# Editing a minibinder against a histidine-containing phosphotransfer protein

A glycine sits within a helix at the binding site, leaving open surface where other residues would place a side chain. It belongs to our target, a histidine-containing phosphotransfer protein from the willow family, Salicaceae.

Target sequence: MLAGIVDHHFKDCYNLKDANGPFLFIELLTTYISDSETTLEEITIELDQPLVDFKHLEQLCIKLKGGTSCLGACRVATSCGEFRQAAIARNKDDCLLRLEVIKGDFSILHNKLEAFLELERRIVTNDYQGC

Starting minibinder, 93 residues: MDIEKIIKTLLSLFDRLYDFVKDVLSDNGFSDEAADKLFKIFFSAIPDFIPDDIDDDDFDDDDDDVIEEIEAFFDSFPPFLRKLLSKIKSRRQ

Here is the predicted structure of the unmutated complex.
Amino acid sequence: MLAGIVDHHFKDCYNLKDANGPFLFIELLTTYISDSETTLEEITIELDQPLVDFKHLEQLCIKLKGGTSCLGACRVATSCGEFRQAAIARNKDDCLLRLEVIKGDFSILHNKLEAFLELERRIVTNDYQGC
Amino acid sequence: MDIEKIIKTLLSLFDRLYDFVKDVLSDNGFSDEAADKLFKIFFSAIPDFIPDDIDDDDFDDDDDDVIEEIEAFFDSFPPFLRKLLSKIKSRRQ
């Protein structure tokens, strides 16, 4: 289902279900999605400033890359790495181009994760009564 | 690249984060097994911050940059974990 989008690290996320049931895994993914959307918005806002704080961009990118790497989403993690290099170089135009690549890769990942979550929520609803 | 410095940083991160994750999850009704799995997930990202090329000629500045990145990622764990647990607490309780 997620082949080519995530690697073997995603299995470790999925296996959280074995420890305390499905809610930790579901909320791990939803928290990653919402946190990543917030971080991408913060990067967009920073790049729109008259004087861009490239160190702040690096910190935001590290946060996004780290969360993405935990899921094994290597395409998004790679595009984050390229953005980080542009921010280190203090190249605003390159940061803008690389941000669009991240947004595109993240959009694909987000759609696949939401489809996966819909199926997982249906399984939980069928198995979980009265909670 | 000073490997000893990176290893010392990772050991320090492990010592601080491990007990924190277990305590916070235990306080919210999660097992030690769940904490261990979540901890493994967070630390699985660390290799992505370590360069493959250890023979970098400018090792002093590069070492500090790598450590800075690892520490920045580490600092993101507690806020993320708190958001995660907040969502779980609000779910049908």

Every structure and outcome here comes from computation, and none from measurement. Each candidate edits the parent sequence, meaning the best binder so far.

## Candidate 1

Suppose we put glutamine in place of Phe30, valine in place of Ala72 and glutamine in place of Phe73. Would that upgrade predicted binding?

Result: No, it is a large downgrade. In the parent, loop residue Phe30 rests on target Asn20 and Leu24, while Ala72 and Phe73 in helix 3 cover target Ile62 and Gly66. The candidate cannot be placed reliably. Losing two aromatic rings may be responsible, but no edit is isolated.

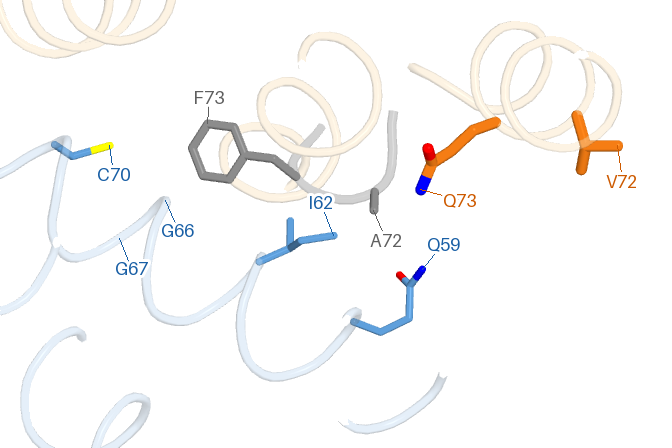
Gln73 and Val72 overlaid on the parent's pose near target Ile62 and Gly66, with old side chains gray, new ones orange and target residues blue. Each close-up shows one of several predicted models, with close polar atoms joined by dashes; some don't hold up in repeat predictions, and the text doesn't count them.

## Candidate 2

Are tyrosine in place of Phe42, leucine in place of Phe73 and glutamate in place of Arg92 expected to increase affinity?

Result: No; a large decrease is expected. The parent's Phe42 only grazes target Cys70, and its Arg92 has no lasting partner. No dependable pose emerges, but leucine may be a poor substitute for a flat ring over target Gly66.

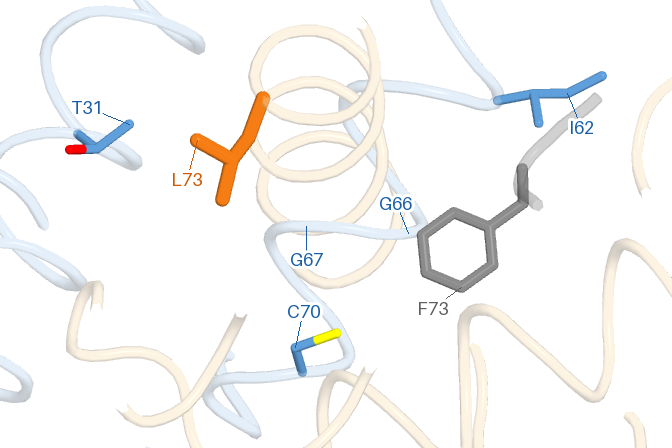
Leu73 overlaid on the parent's pose near target Gly66 and Cys70.

## Candidate 3

Would histidine in place of both Phe42 and Ser44, with asparagine in place of Leu84, compromise the binder's modelled hold?

Result: Yes, severely. The two helix 2 residues hardly reach the target in the parent, whereas Leu84 lies against target Leu24, Glu27 and Leu28. Polar asparagine plausibly suits those leucines badly, although the candidate's placement is uncertain.

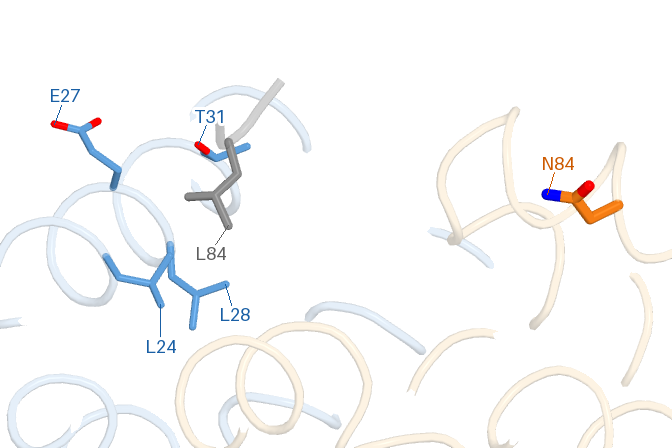
Asn84 overlaid on the parent's pose near target Leu24, Glu27 and Leu28.

## Candidate 4

Is the variant with phenylalanine in place of Leu38, asparagine in place of Ser44 and histidine in place of Arg91 predicted to bind better?

Result: No, it is predicted comparable, so the parent stays. Phe38 adds contact with target Leu28, and Asn44 hydrogen-bonds to target Asp12, but His91 gives up the salt bridge to target Glu27. Gains and losses may cancel.

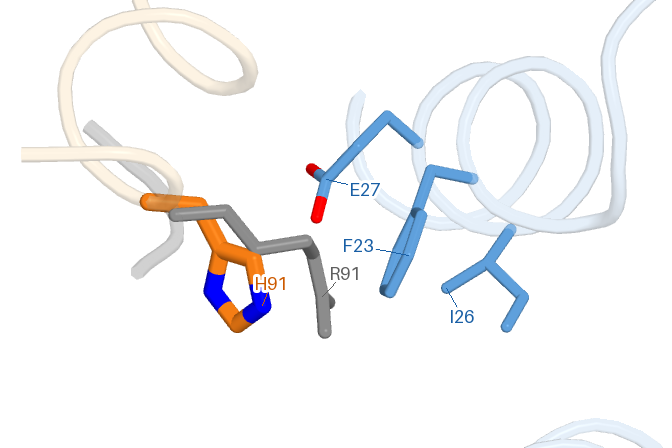
Histidine in place of Arg91, near target Phe23 and Glu27.

## Candidate 5

Is computed binding diminished with phenylalanine in place of Ala34, threonine in place of Asp48 and leucine in place of Arg92?

Result: Yes, diminished. Thr48 preserves the hydrogen bonds to target Lys65 and Ser69, and position 92 remains unengaged. Phe34 settles onto target Leu16, Asn20 and Leu24, but binder Phe30 leaves that Leu24 and binder Ser31 loses a hydrogen bond to that Asn20. The new ring may crowd the neighbouring loop.

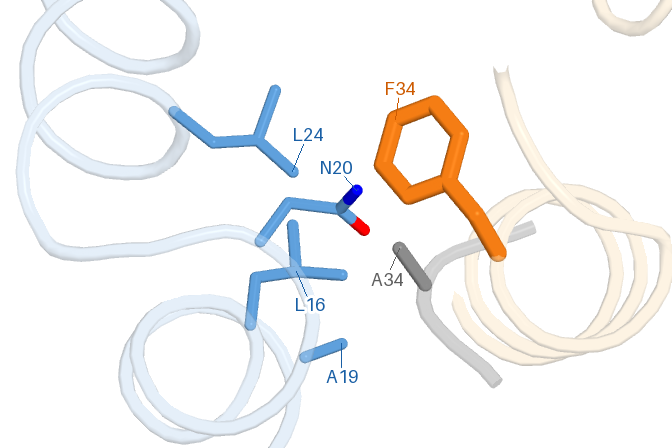
Phenylalanine in place of Ala34, near target Leu16, Asn20 and Leu24.

## Candidate 6

Suppose we put arginine in place of Asp58, valine in place of Ala72 and arginine in place of Lys87. Would that upgrade predicted binding?

Result: Yes, an upgrade, and all three edits carry forward. The larger Val72 reaches target Gln59 as well as Ile62. Arg87 hydrogen-bonds to target Thr31 and Ser34, where lysine bonded to Ser34 and the backbone of target Thr30. Either edit could help; Arg58, in a loop, makes no steady contact.

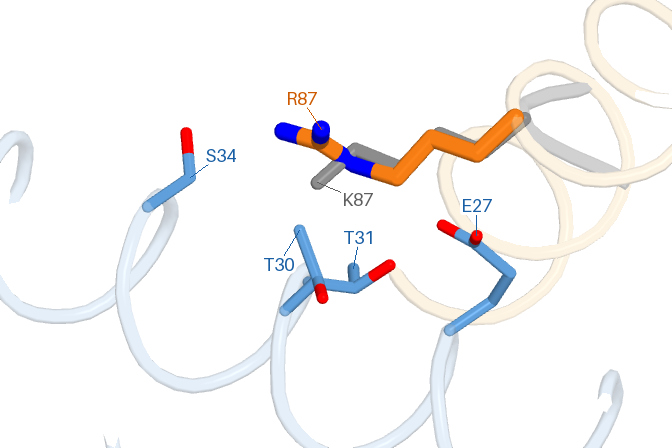
Arginine in place of Lys87, near target Thr30, Thr31 and Ser34.

## Candidate 7

Are isoleucine in place of Leu10, glutamine in place of Phe30 and leucine in place of Phe80 expected to increase affinity?

Result: No; a decrease is expected. Position 10 lies outside the interface. Gln30 hydrogen-bonds to target Asn20 but loses target Leu24, while Leu80 meets target Asp35 instead of Leu28, Thr31 and Tyr32. Reduced hydrophobic coverage is a likely cause.

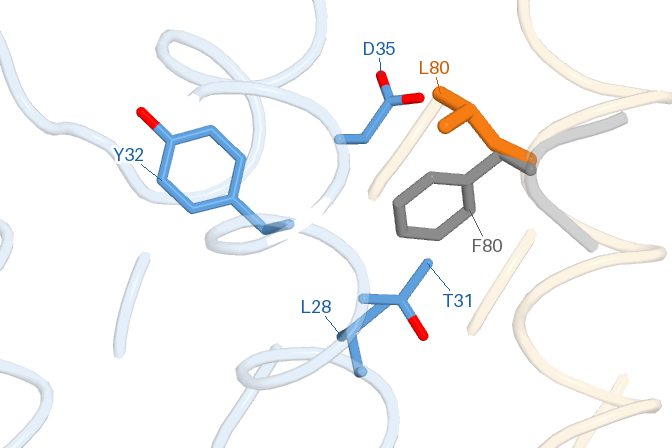
Leucine in place of Phe80, near target Leu28, Tyr32 and Asp35.

## Candidate 8

Would leucine in place of Asp61, with glutamine in place of both Phe73 and Arg92, compromise the modelled hold?

Result: Yes, greatly, and no trustworthy pose remains. Of the replaced residues, only Phe73 steadily touches the target. A flexible amide probably cannot cover target Gly66 as the ring does.

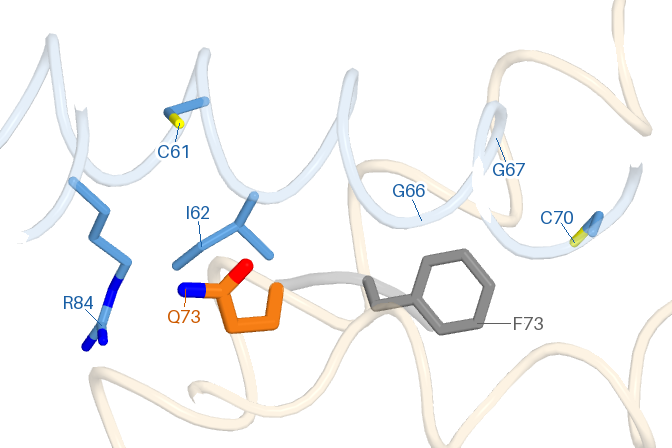
Gln73 overlaid on the parent's pose near target Ile62, Gly66 and Cys70.

## Candidate 9

Is the variant with glutamate in place of Ile3, leucine in place of Phe80 and isoleucine in place of Arg91 predicted to bind better?

Result: No, it is predicted worse. Position 3 has no target partner. Leu80 again loses target Leu28 and Tyr32, and uncharged Ile91 cannot keep the salt bridge to target Glu27. New contacts elsewhere apparently fail to compensate.

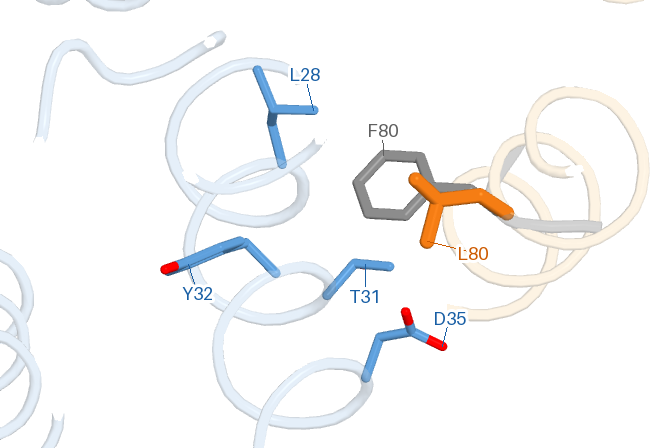
Leucine in place of Phe80, near target Leu28, Thr31 and Tyr32.

## Candidate 10

Is computed binding diminished with isoleucine in place of both Lys37 and Phe73, plus asparagine in place of Val72?

Result: Yes, sharply. Ile37 loses target Ala19, Asn72 loses target Gln59, and Ile73 leaves target Gly66 to merely brush Ile62. Binder Asp48 also loses its backbone hydrogen bond to target Lys65, suggesting that the disturbance spreads.

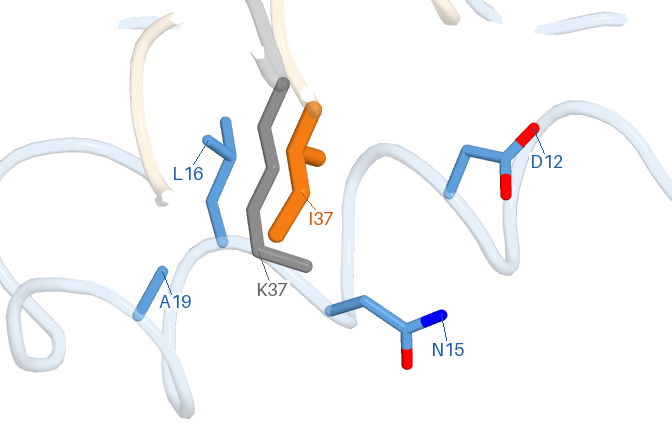
Isoleucine in place of Lys37, near target Leu16 and Ala19.

## Candidate 11

Suppose we put only asparagine in place of Ser44. Would that upgrade predicted binding?

Result: Yes, and the edit joins the parent sequence. Serine scarcely reaches the target from helix 2. The longer asparagine leans on target His9 and hydrogen-bonds to target Asp12, which seems to outweigh a hydrogen bond lost between binder Ser31 and target Asn20.

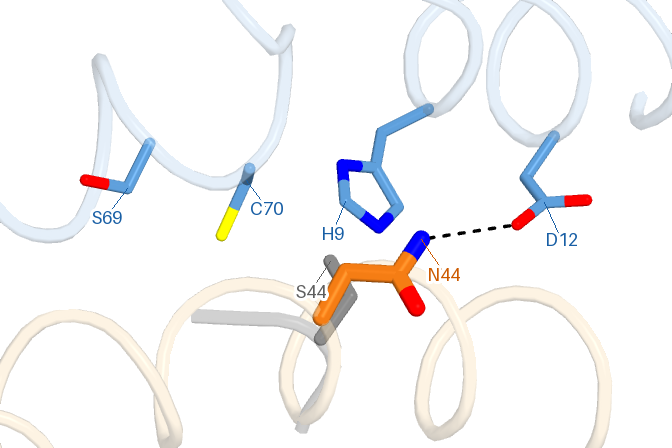
Asparagine in place of Ser44, near target His9 and Asp12.

## Candidate 12

Are glutamate in place of Asp48, glutamine in place of Phe73 and lysine in place of Arg91 expected to increase affinity?

Result: No; a large decrease is expected, and the pose is unresolved. Two edits preserve charge but alter reach, possibly disturbing bonds to target Ser69 and Glu27. Removing the ring from target Gly66 and Cys70 is the stronger suspect, given earlier candidates.

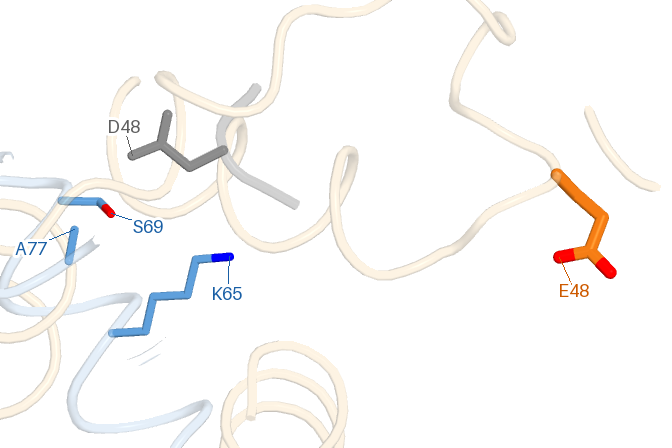
Glu48 overlaid on the parent's pose near target Lys65 and Ser69.

## Candidate 13

Would asparagine in place of Gly29, glutamine in place of Glu69 and leucine in place of Phe77 compromise the modelled hold?

Result: Unlikely; the hold is predicted to tighten, and all three edits carry forward. Gln69 still lies against target Ile62 and Arg84, while the salt bridge to that arginine passes to binder Asp65. Binder Ser31 regains its hydrogen bond to target Asn20. Positions 29 and 77 make little or no contact before or after, so the contacts leave the decisive edit unclear.

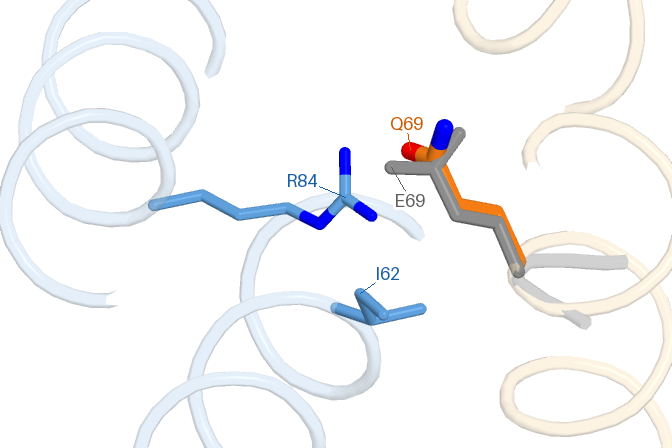
Glutamine in place of Glu69, near target Ile62 and Arg84.

## Candidate 14

Is the variant with lysine in place of Glu33 predicted to bind better?

Result: No, it is predicted comparable, and the parent stays. Either side chain rests on target Ala19 from helix 2, suggesting that charge matters little here.

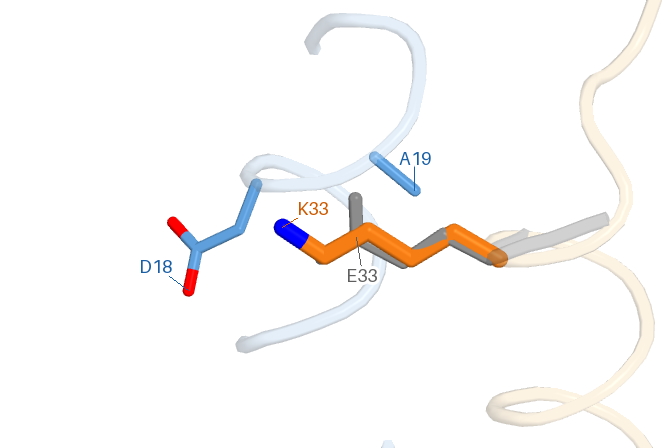
Lysine in place of Glu33, near target Asp18 and Ala19.

## Candidate 15

Is computed binding diminished with glutamine in place of Phe30, leucine in place of Ile41 and glutamate in place of Asp52?

Result: Yes, diminished. Gln30 only skims target Asn20 and Leu24, and Leu41 trades target Leu16 for Leu28. Either the lost ring or the shifted branching could matter; loop position 52 stays out of contact.

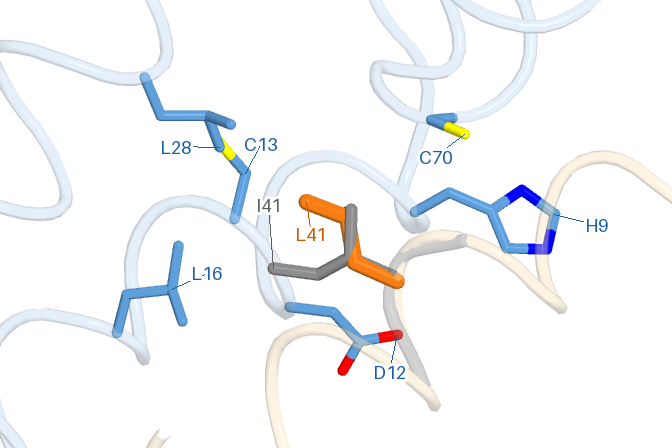
Leucine in place of Ile41, near target Cys13, Leu16 and Leu28.

## Candidate 16

Suppose we put serine in place of Ile41, glutamate in place of Asp48 and valine in place of Phe80. Would that upgrade predicted binding?

Result: No, it is a large downgrade, with no convincing pose. In the parent, Ile41 covers target Asp12, Cys13, Leu16 and Cys70, and Phe80 covers the patch around target Tyr32. Smaller side chains probably leave both underfilled, while Glu48 may disturb bonding to target Ser69.

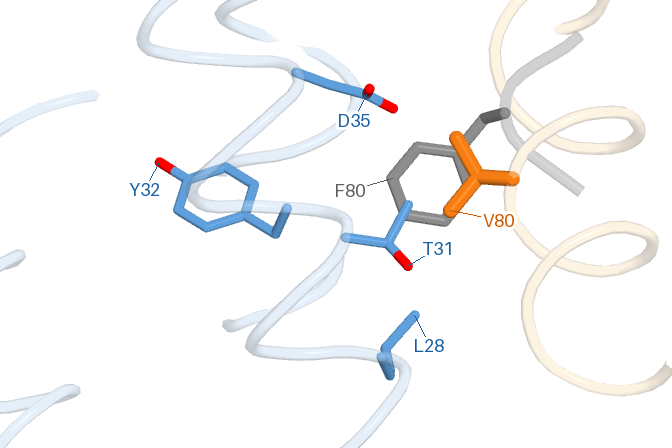
Val80 overlaid on the parent's pose near target Leu28 and Tyr32.

## What this target wants

Candidate 13 is the best design overall, predicted to bind far better than the start. It carries Asn29, Asn44, Arg58, Gln69, Val72, Leu77 and Arg87.

Final sequence: MDIEKIIKTLLSLFDRLYDFVKDVLSDNNFSDEAADKLFKIFFNAIPDFIPDDIDDDRFDDDDDDVIEQIEVFFDSLPPFLRKLLSRIKSRRQ

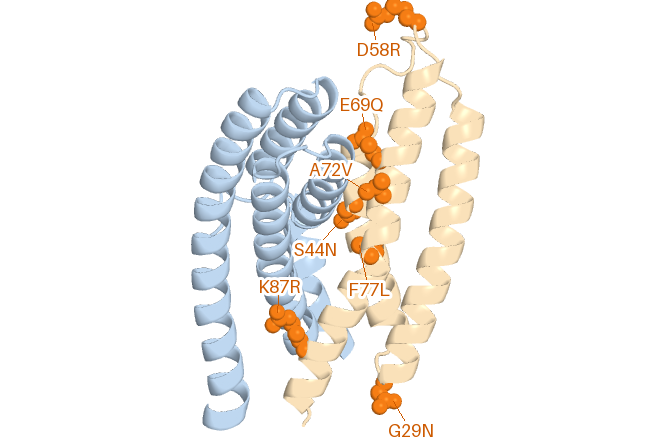
The final complex, with the target pale blue, the binder pale orange and side chains that differ from the start as orange spheres.

The predictions favor a hydrophobic face on binder helices 2 and 3 and the loop before them. That means aromatic rings at position 73 over target Gly66, at 80 against target Leu28 and Tyr32, and at 30 beside target Leu24, supported by binder Ile41 and Leu84.

Around that face, they favor polar partners: Asn44 for target Asp12, Asp48 for target Lys65 and Ser69, Arg87 for target Thr31 and Ser34, and Arg91 for target Glu27. Only the benefit of Asn44 is isolated; the other preferences are inferred from grouped edits. On that evidence, avoid replacing the three rings, even with aliphatic residues, making positions 41 or 84 polar, or adding bulk at 34.